Antibody variants against coagulation factor V

The target is the plastocyanin-like domain of human coagulation factor V: TQKTFDKQIVLLFAVFDESKSWSQSSSLMYTVNGYVNGTMPDITVCAHDHISWHLLGMSSGPELFSIHFNGQVLEQNHHKVSAITLVSATSTTANMTVGPEGKWIISSLTPKHLQAGMQAYIDIKNC

The starting antibody Fv, with each chain numbered sequentially: VH: QVQLVQSGAEVKKPGASVKVSCKAFGYTYDIDLIHWVRQAPGQGLEWVGWILFQAGLTNYAQKFQGRVTMTRDTSISTAYMELSRLRSDDTAVYYCARYGWSSRGLDIWGQGTMVTVSS VL: DIQMTQSPSSVSASVGDRVTIACRASESINNYLNWYQQRPGKAPQLLIYAASNLHSGVPSRFSGSGSGTDFTLTINSLQPEDFATYYCQQSILLSLTFGGGTKLEIK

Computed backbone of the complex, before any changes:
């Protein structure tokens, strides 16, 4: 699009095998922008900002990412959506007009992703 | 105005490594997804991999796994591709290119870097 | 992996001709298909994205069509600067694949 945005933000949801260890469960990493267990630093934005979100999914195998922006509404192709589905090795872009002040979670609700803390927080401030 | 400028041509012997740079001019890299694509003389385009500039995360084509490393230096807005254990069939022009998020296409290309591998 | 097959591998044509280049994907890529133009000695340049959208600055004599697995690039009223090699590329995956190229030569 040729829209003007206040911010562009990239989130990479990735599942990868850090090593070829004998313990598969301990070798899988579930990350957002390289961070595990929900440890990604908060994403700070201003209320009413126009944000373009670039979402990427990556995995060595077939993976489906069901990404939810709790408390916020996104727009894709002139349609309002609350969730974004990503298949591994794909990207998509969604636009947001940020709502009122508050702190909200962005997460992949695929069960194993949720259990692994595949999430980030959006911290909305009055600017 | 916006352009990607790559390092100059390289001549290498088999077994050596080469590191090609790709610097942004007219803006600075931030959230950029930089792809690397090569083209052997008289041949088509072959995808090597990408680096997500902000996080330094990478993905490589299977053919290059284990021989390619992509890195970046945020302080000088520069992406790098290093290819090791060179052999004669690595002779090619290596391009960096910016991924357009809305187009899903490579909308800005560097001028290319010729890497020649010969004894 | 998604394989991209272009045909023909080369075509000879005269200025003013209409030229059609085909691209076939080994599985459905919806409309996520890009076309690039590469003039001799130059880097490729994005020509068409999402099967049919002209990139900024591309003349209207270029058009793209298709969806699923079969795609076409058409050049109407060929100009001298259009003699180049054309590549299709699937953009459904971030692990890109290109067609083998179609060289368009002056007759």
């Amino acid at each position: 699009t040729q829209k003007t945005f206040d911010k562009q933000i990239v989130l990479l949801f990735a599942v990868f095998d850090e090593s070829k260890s004998w313990s598969q469960s301990s070798s899988l990493m579930y990350t957002v922008n390289g961070y595990v267990n929900g440890t990604m630093p908060d994403i700070t934005v201003c209320a009413h900002d126009h944000i373009s979100w670039h979402l990427l999914g990556m995995s060595s195998g077939p993976e489906l990412f069901s990404i939810h922006f709790n408390g916020q509404v996104l727009e894709q192709n002139h349609h309002k959506v609350s969730a974004i589905t990503l298949v591994s090795a794909t990207s998509t872009t969604a636009n947001m007009t940020v709502g009122p002040e508050g702190k909200w979670i962005i997460s992949s609700l695929t069960p194993k992703h949720l259990q692994a803390g595949m999430q980030a927080y959006i911290d909305i401030k009055n600017c | 105005q916006v352009q990607l400028v790559q390092s100059g041509a390289e001549v290498k012997k088999p077994g050596a490594s080469v590191k090609v740079s790709c610097k942004a001019f007219g803006y600075t890299y931030d959230i950029d997804l930089i792809h690397w694509v090569r083209q052997a003389p008289g041949q088509g385009l072959e995808w090597v991999g990408w680096i997500l500039f902000q996080a330094g995360l990478t993905n490589y084509a299977q053919k290059f796994q284990g021989r390619v490393t992509m890195t970046r230096d945020t302080s000088i807005s520069t992406a790098y591709m290093e290819l090791s254990r060179l052999r004669s069939d690595d002779t090619a022009v290596y391009y960096c290119a910016r991924y357009g998020w809305s187009s899903r296409g490579l909308d800005i290309w560097g001028q290319g870097t010729m890497v020649t591998v010969s004894s | 992996d998604i394989q991209m097959t272009q045909s023909p591998s080369s075509v000879s044509a005269s200025v003013g001709d209409r030229v059609t280049i085909a691209c076939r994907a080994s599985e459905s890529i919806n409309n996520y298909l890009n076309w690039y133009q590469q003039r001799p000695g130059k880097a490729p340049q994005l020509l068409i994205y999402a099967a049919s959208n002209l990139h900024s600055g591309v003349p209207s004599r270029f058009s793209g069509s298709g969806s699923g697995t079969d795609f076409t690039l058409t050049i109407n009223s060929l100009q001298p600067e259009d003699f180049a090699t054309y590549y299709c590329q699937q953009s459904i995956l971030l692990s890109l694949t290109f067609g083998g190229g179609t060289k368009l030569e002056i007759k």

Every structure and every verdict on binding here comes from computation, with no laboratory measurement behind it.

The first candidate is heavy I31Y/L52I/T58Y/W101V. Heavy I31 rests on target Q8 and V10, heavy L52 on target V10 and L12, and heavy W101 on target V10, H54 and L56, while heavy T58 grazes target M58. It ranks far lower, leaving the starting design as the incumbent, the best so far. The model cannot place it reliably. Reshaping so much of the packing around target V10 may be responsible, though no single swap can be blamed.

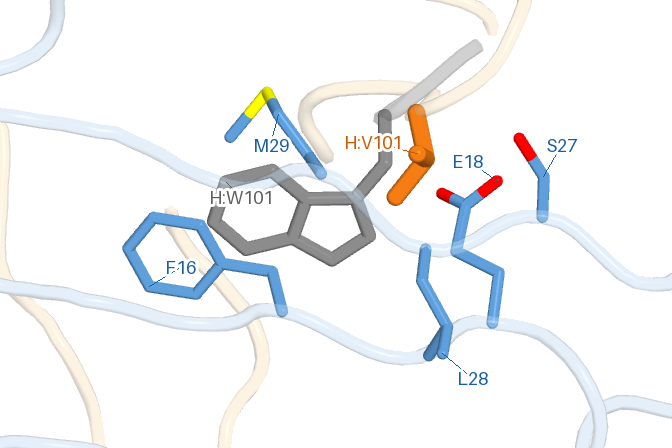
Heavy W101V near target F16, E18 and M29, with the old binder overlaid on the new pose (old side chain gray, new orange, target blue). Only one of the repeated predictions is pictured each time, with dashes for its possible hydrogen bonds; the text goes by what most predictions agree on, which may be fewer bonds.

Next, heavy S102D with light Y32N changes two loop residues that have no lasting hold on the target. The pair is predicted to impair binding severely and is dropped. No dependable pose emerges, and the original contacts do not explain why.

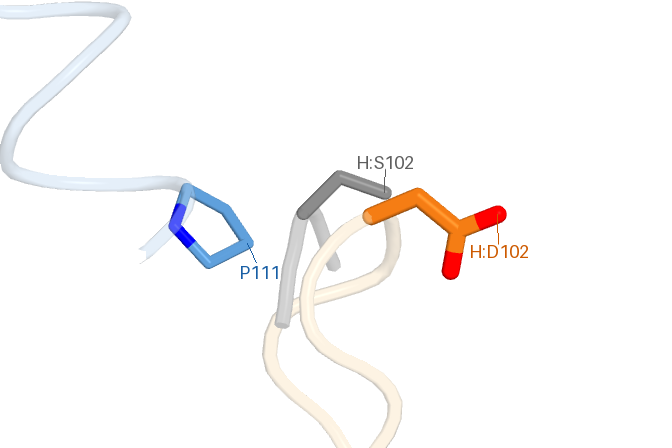
Heavy S102D beside target P111, with the old binder overlaid on the new pose.

Heavy Q54S comes with light L94W. The glutamine only brushes target V10 and N33, but the CDR-L3 leucine lies against target L56, A89, T90 and S91 and shares a backbone hydrogen bond with that alanine. By the model, this candidate is much less likely to bind than the incumbent. Its placement is uncertain; perhaps tryptophan is too bulky for the leucine's space.

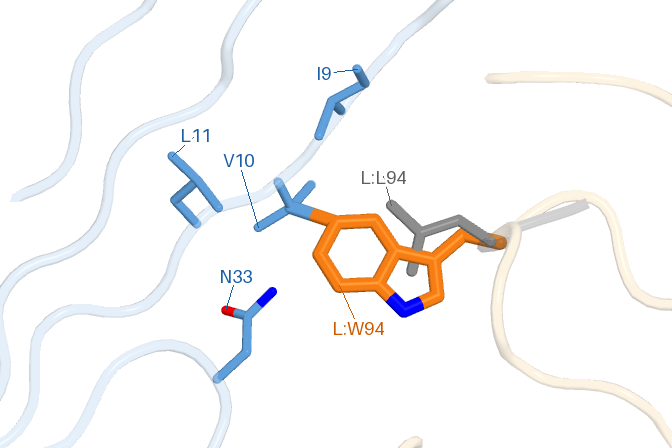
Light L94W with target I9, V10, L11 and N33, the old binder superposed on the new pose.

In heavy F53M with light I92L, the phenylalanine has no steady partner and the isoleucine skims target A89 and T90. The result ranks far below the incumbent and has no trustworthy pose. Both positions stay hydrophobic, so altered loop shape is one guess, but the contacts offer little explanation.

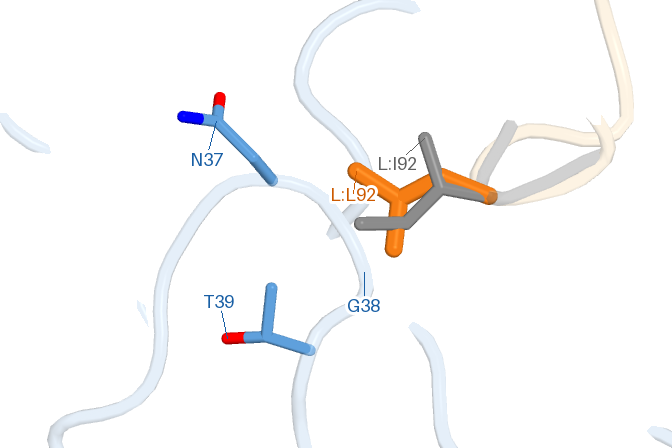
Light I92L near target N37, G38 and T39, the old binder superposed on the new pose.

Heavy L57M changes just the CDR-H2 leucine that sits against target L12 and N33. It is expected to hurt badly, so the incumbent stays. The model finds no convincing arrangement, suggesting that methionine's long, flexible side chain is a poor substitute here despite being hydrophobic.

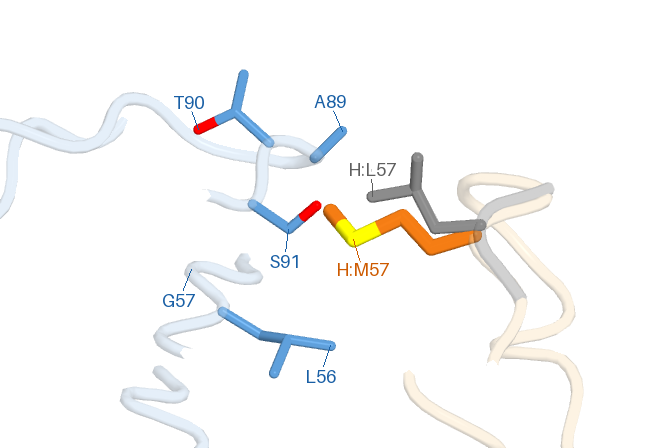
Heavy L57M with target L56, A89 and S91, the old binder laid over the new pose.

Heavy I31W/Q54Y/L57Q/R104N spans all three heavy loops. In that order, the old residues meet target Q8 and V10, graze target V10 and N33, lean on target L12 and N33, and hydrogen-bond to the backbone of target S91. The candidate ranks much lower and is set aside. Its pose is unresolved. The added rings may crowd the interface, or asparagine may be too short to replace arginine.

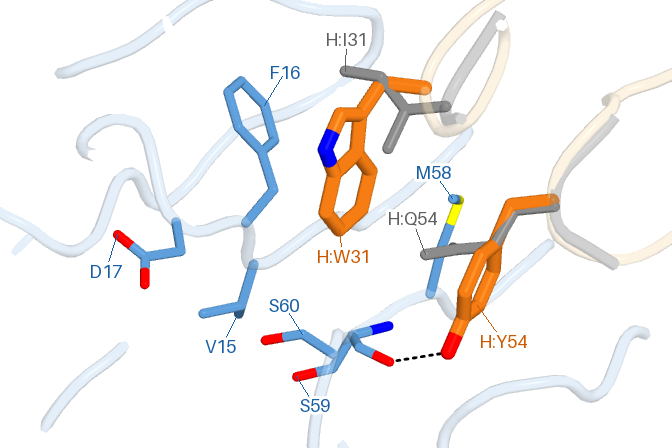
Heavy I31W/Q54Y near target F16, D17, M58 and S59, the old binder laid over the new pose.

Heavy L57Q now appears alone, replacing the leucine beside target L12 and N33. Predicted binding is about the same, and the incumbent holds. Glutamine keeps the contact with target L12 but loses target N33, while heavy W101 picks up target S91. This swap alone therefore cannot explain the previous result. Since glutamine is tolerated where methionine is not, neither length nor hydrophobicity is a sufficient guide here.

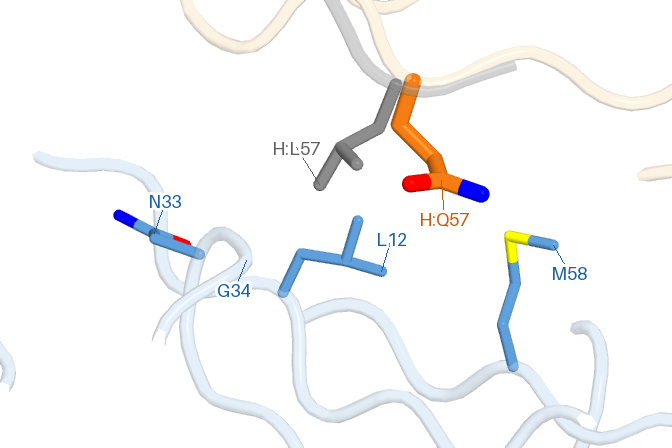
Heavy L57Q among target L12, N33, G34 and M58.

Heavy G100D/R104K alters CDR-H3, where the glycine makes no regular contact and the arginine bonds to the backbone of target S91. The pair is predicted to improve binding and becomes the incumbent. Lysine preserves that hydrogen bond and adds one to the serine itself, whereas the aspartate stays off the target. Lysine's compact charged tip may suit this serine, but replacing a flexible glycine could also steady the loop, so the credit cannot be divided.

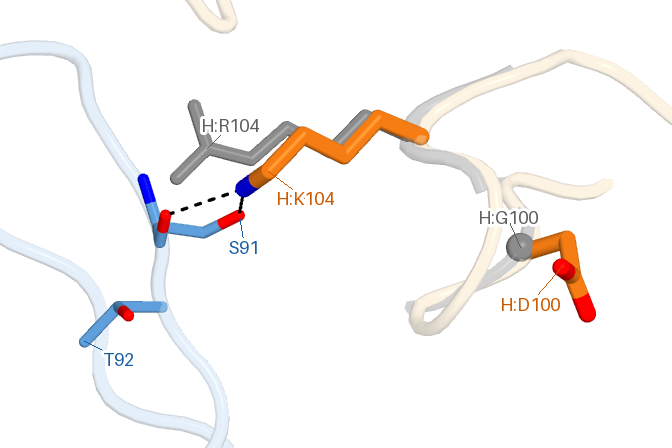
Heavy G100D/R104K beside target S91 and T92.

Heavy L57I is then paired with light N53S. The leucine now touches target L12, N33 and G34; the CDR-L2 asparagine has no stable contact. The ranking hardly moves, and neither swap is kept. Isoleucine covers target L12 and N33, though not G34, and the serine remains unengaged. One branched hydrophobic residue seems able to stand in for the other.

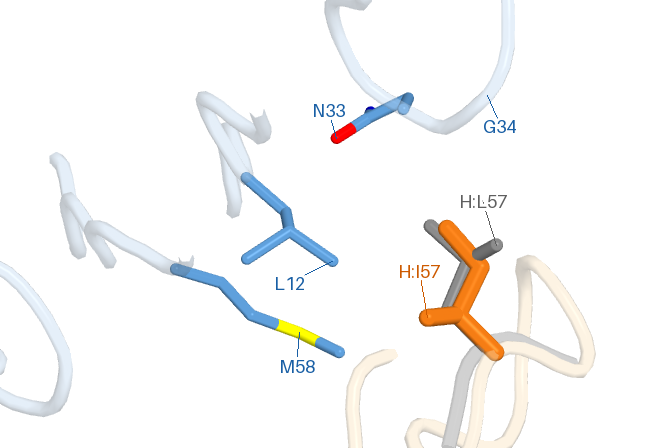
Heavy L57I with target L12, N33, G34 and M58.

Heavy W101F shrinks the aromatic side chain lying on target V10, H54 and L56. It is expected to make little difference, so tryptophan stays. Phenylalanine reaches the same partners, suggesting that a smaller flat ring is enough. Elsewhere, gains and losses may cancel: heavy A55 meets target N33 and heavy L57 meets target F16, while light L93 loses its packing against target A89 and light L94 lets go of target S91.

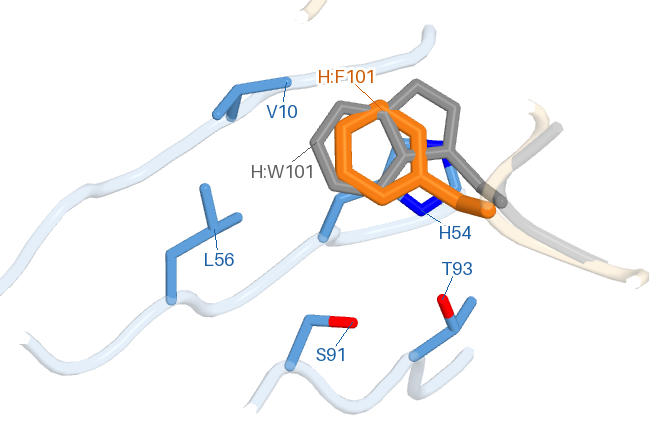
Heavy W101F with target V10, H54, L56, S91 and T93.

Light S95Y replaces a CDR-L3 serine that only just reaches target A89. This candidate is more likely to bind, by the model, and takes over as incumbent. The tyrosine settles against target M58 and A89. Its broad ring probably covers nonpolar surface that the small serine leaves exposed, and as the only swap it earns the credit.

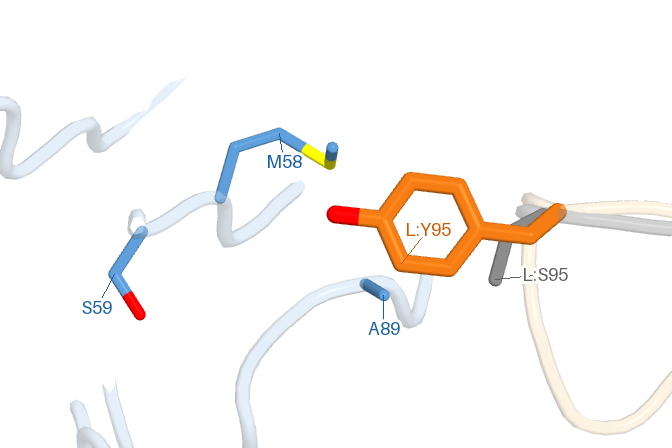
Light S95Y beside target M58, S59 and A89.

Heavy W101L with light L94T changes both residues that lie on target L56. The tryptophan also covers target V10 and H54, and the leucine spans target A89 to S91, with a backbone bond to the alanine. Predicted binding falls sharply, and the pair is discarded. There is no reliable pose to inspect, but trimming both side chains, including the loss of an aromatic face, may leave these target strands poorly covered.

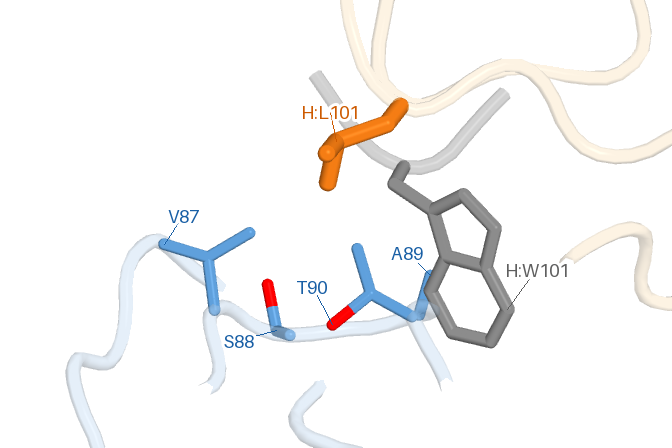
Heavy W101L near target V87, S88, A89 and T90, with the old binder overlaid on the new pose.

Heavy L57I returns alongside light S91G/I92N/L94S. Beforehand, heavy L57 contacts target L12 and N33, light S91 has no steady partner, and light I92 brushes target A89 and T90. Light L94 holds target L56 and A89 to S91, backbone bond included. The combination ranks higher, and all four swaps carry forward.

Heavy I57 keeps the leucine's partners. Light G91 and N92 graze target A89, and light S94 only skims target M58, S59 and A89. Heavy W50 gains target L12 and L56, and heavy W101 gains target S91. Meanwhile, heavy N59 and light Y95 lose target M58, and heavy K104 loses its extra bond to target S91. A slimmer CDR-L3 may let the heavy tryptophans seat better, although the individual contributions are unknown.

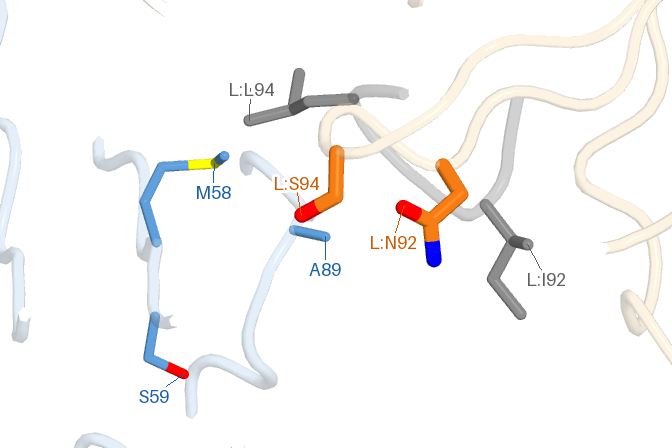
Light I92N/L94S with target M58, S59 and A89, the old binder superposed on the new pose.

Heavy S102D with light Y32N is tried again, with both old residues still lacking a consistent contact. This time the pair is expected to help slightly, and it joins the incumbent. The aspartate lightly touches target T93 and the asparagine stays clear, which hardly explains the gain. The contrast with the earlier attempt suggests that the effect depends on the surrounding loops.

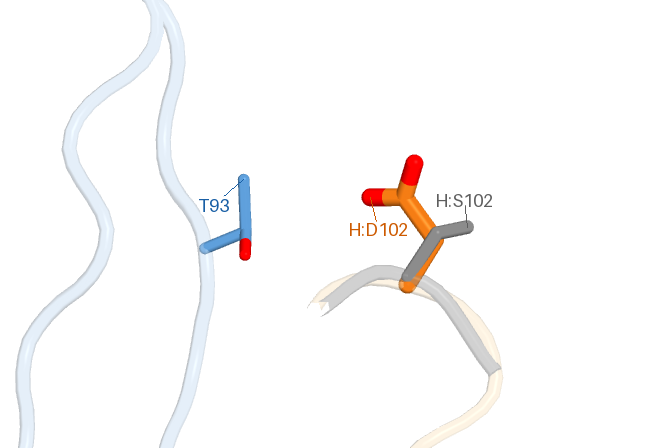
Heavy S102D beside target T93.

Light N53S/H55Q changes two CDR-L2 residues that do not engage the target. The candidate ranks about level with the incumbent and is not adopted. Neither new side chain finds a partner, which may be why the swaps matter little, although heavy I31 gains target I9 and heavy N59 regains target M58.

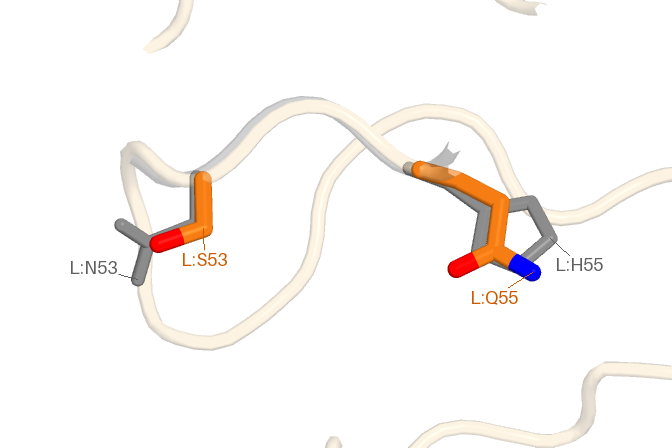
Light N53S/H55Q, with no target residue near enough to draw.

Heavy W101L is combined with light L93F. The tryptophan now lies on target V10, H54 and S91, while the light leucine rests against target A89 and T90 and bonds backbone to backbone with the alanine. The model makes this candidate far less likely to bind, so the incumbent stands. No clear pose results. Both candidates containing heavy W101L fare poorly, hinting that the ring matters, but each carries a CDR-L3 swap that could be responsible.

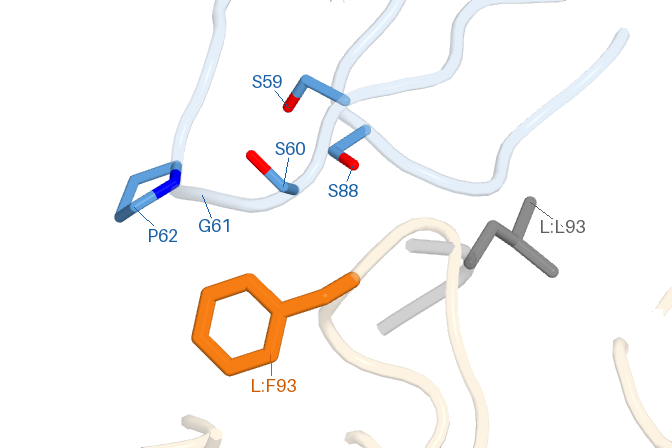
Light L93F near target S59, S60, P62 and S88, the old binder laid over the new pose.

The best design overall thus carries heavy L57I/G100D/S102D/R104K and light Y32N/S91G/I92N/L94S/S95Y. It ranks far higher than the start, and its interface is predicted with confidence.

Its sequence: VH: QVQLVQSGAEVKKPGASVKVSCKAFGYTYDIDLIHWVRQAPGQGLEWVGWILFQAGITNYAQKFQGRVTMTRDTSISTAYMELSRLRSDDTAVYYCARYDWDSKGLDIWGQGTMVTVSS VL: DIQMTQSPSSVSASVGDRVTIACRASESINNNLNWYQQRPGKAPQLLIYAASNLHSGVPSRFSGSGSGTDFTLTINSLQPEDFATYYCQQGNLSYLTFGGGTKLEIK

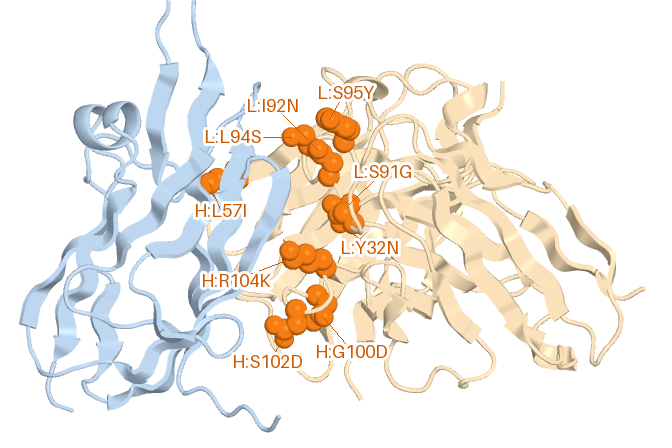
The whole final complex, with the target pale blue, the binder pale orange and side chains that differ from the start as orange spheres.

Against this target, the predictions favor hydrophobic and aromatic cover for the strands, supplied mostly by the heavy chain. Aliphatic heavy I31 and L52 flank target V10, heavy W50 spans target L12, L56 and M58, and heavy W101 covers target V10, H54 and S91. A ring looks safest at heavy 101, where phenylalanine is also tolerated. Heavy 57, beside target L12, accepts leucine, isoleucine or glutamine.

The modelled polar anchors are heavy Y99 and K104, whose hydroxyl and amine suit hydrogen bonding at target S91, and the backbone of light L93, which pairs with target A89. Around that leucine, the predictions favor light G91, N92 and S94 as a set with heavy I57. They also prefer tyrosine to serine at light 95, at least before that set is introduced.

They disfavor methionine at heavy 57 and combinations that remove the ring at heavy 101 or put bulky aromatics at light 93 or 94. Even swaps with little direct contact can shift predicted binding, so each is best judged within the design that will carry it.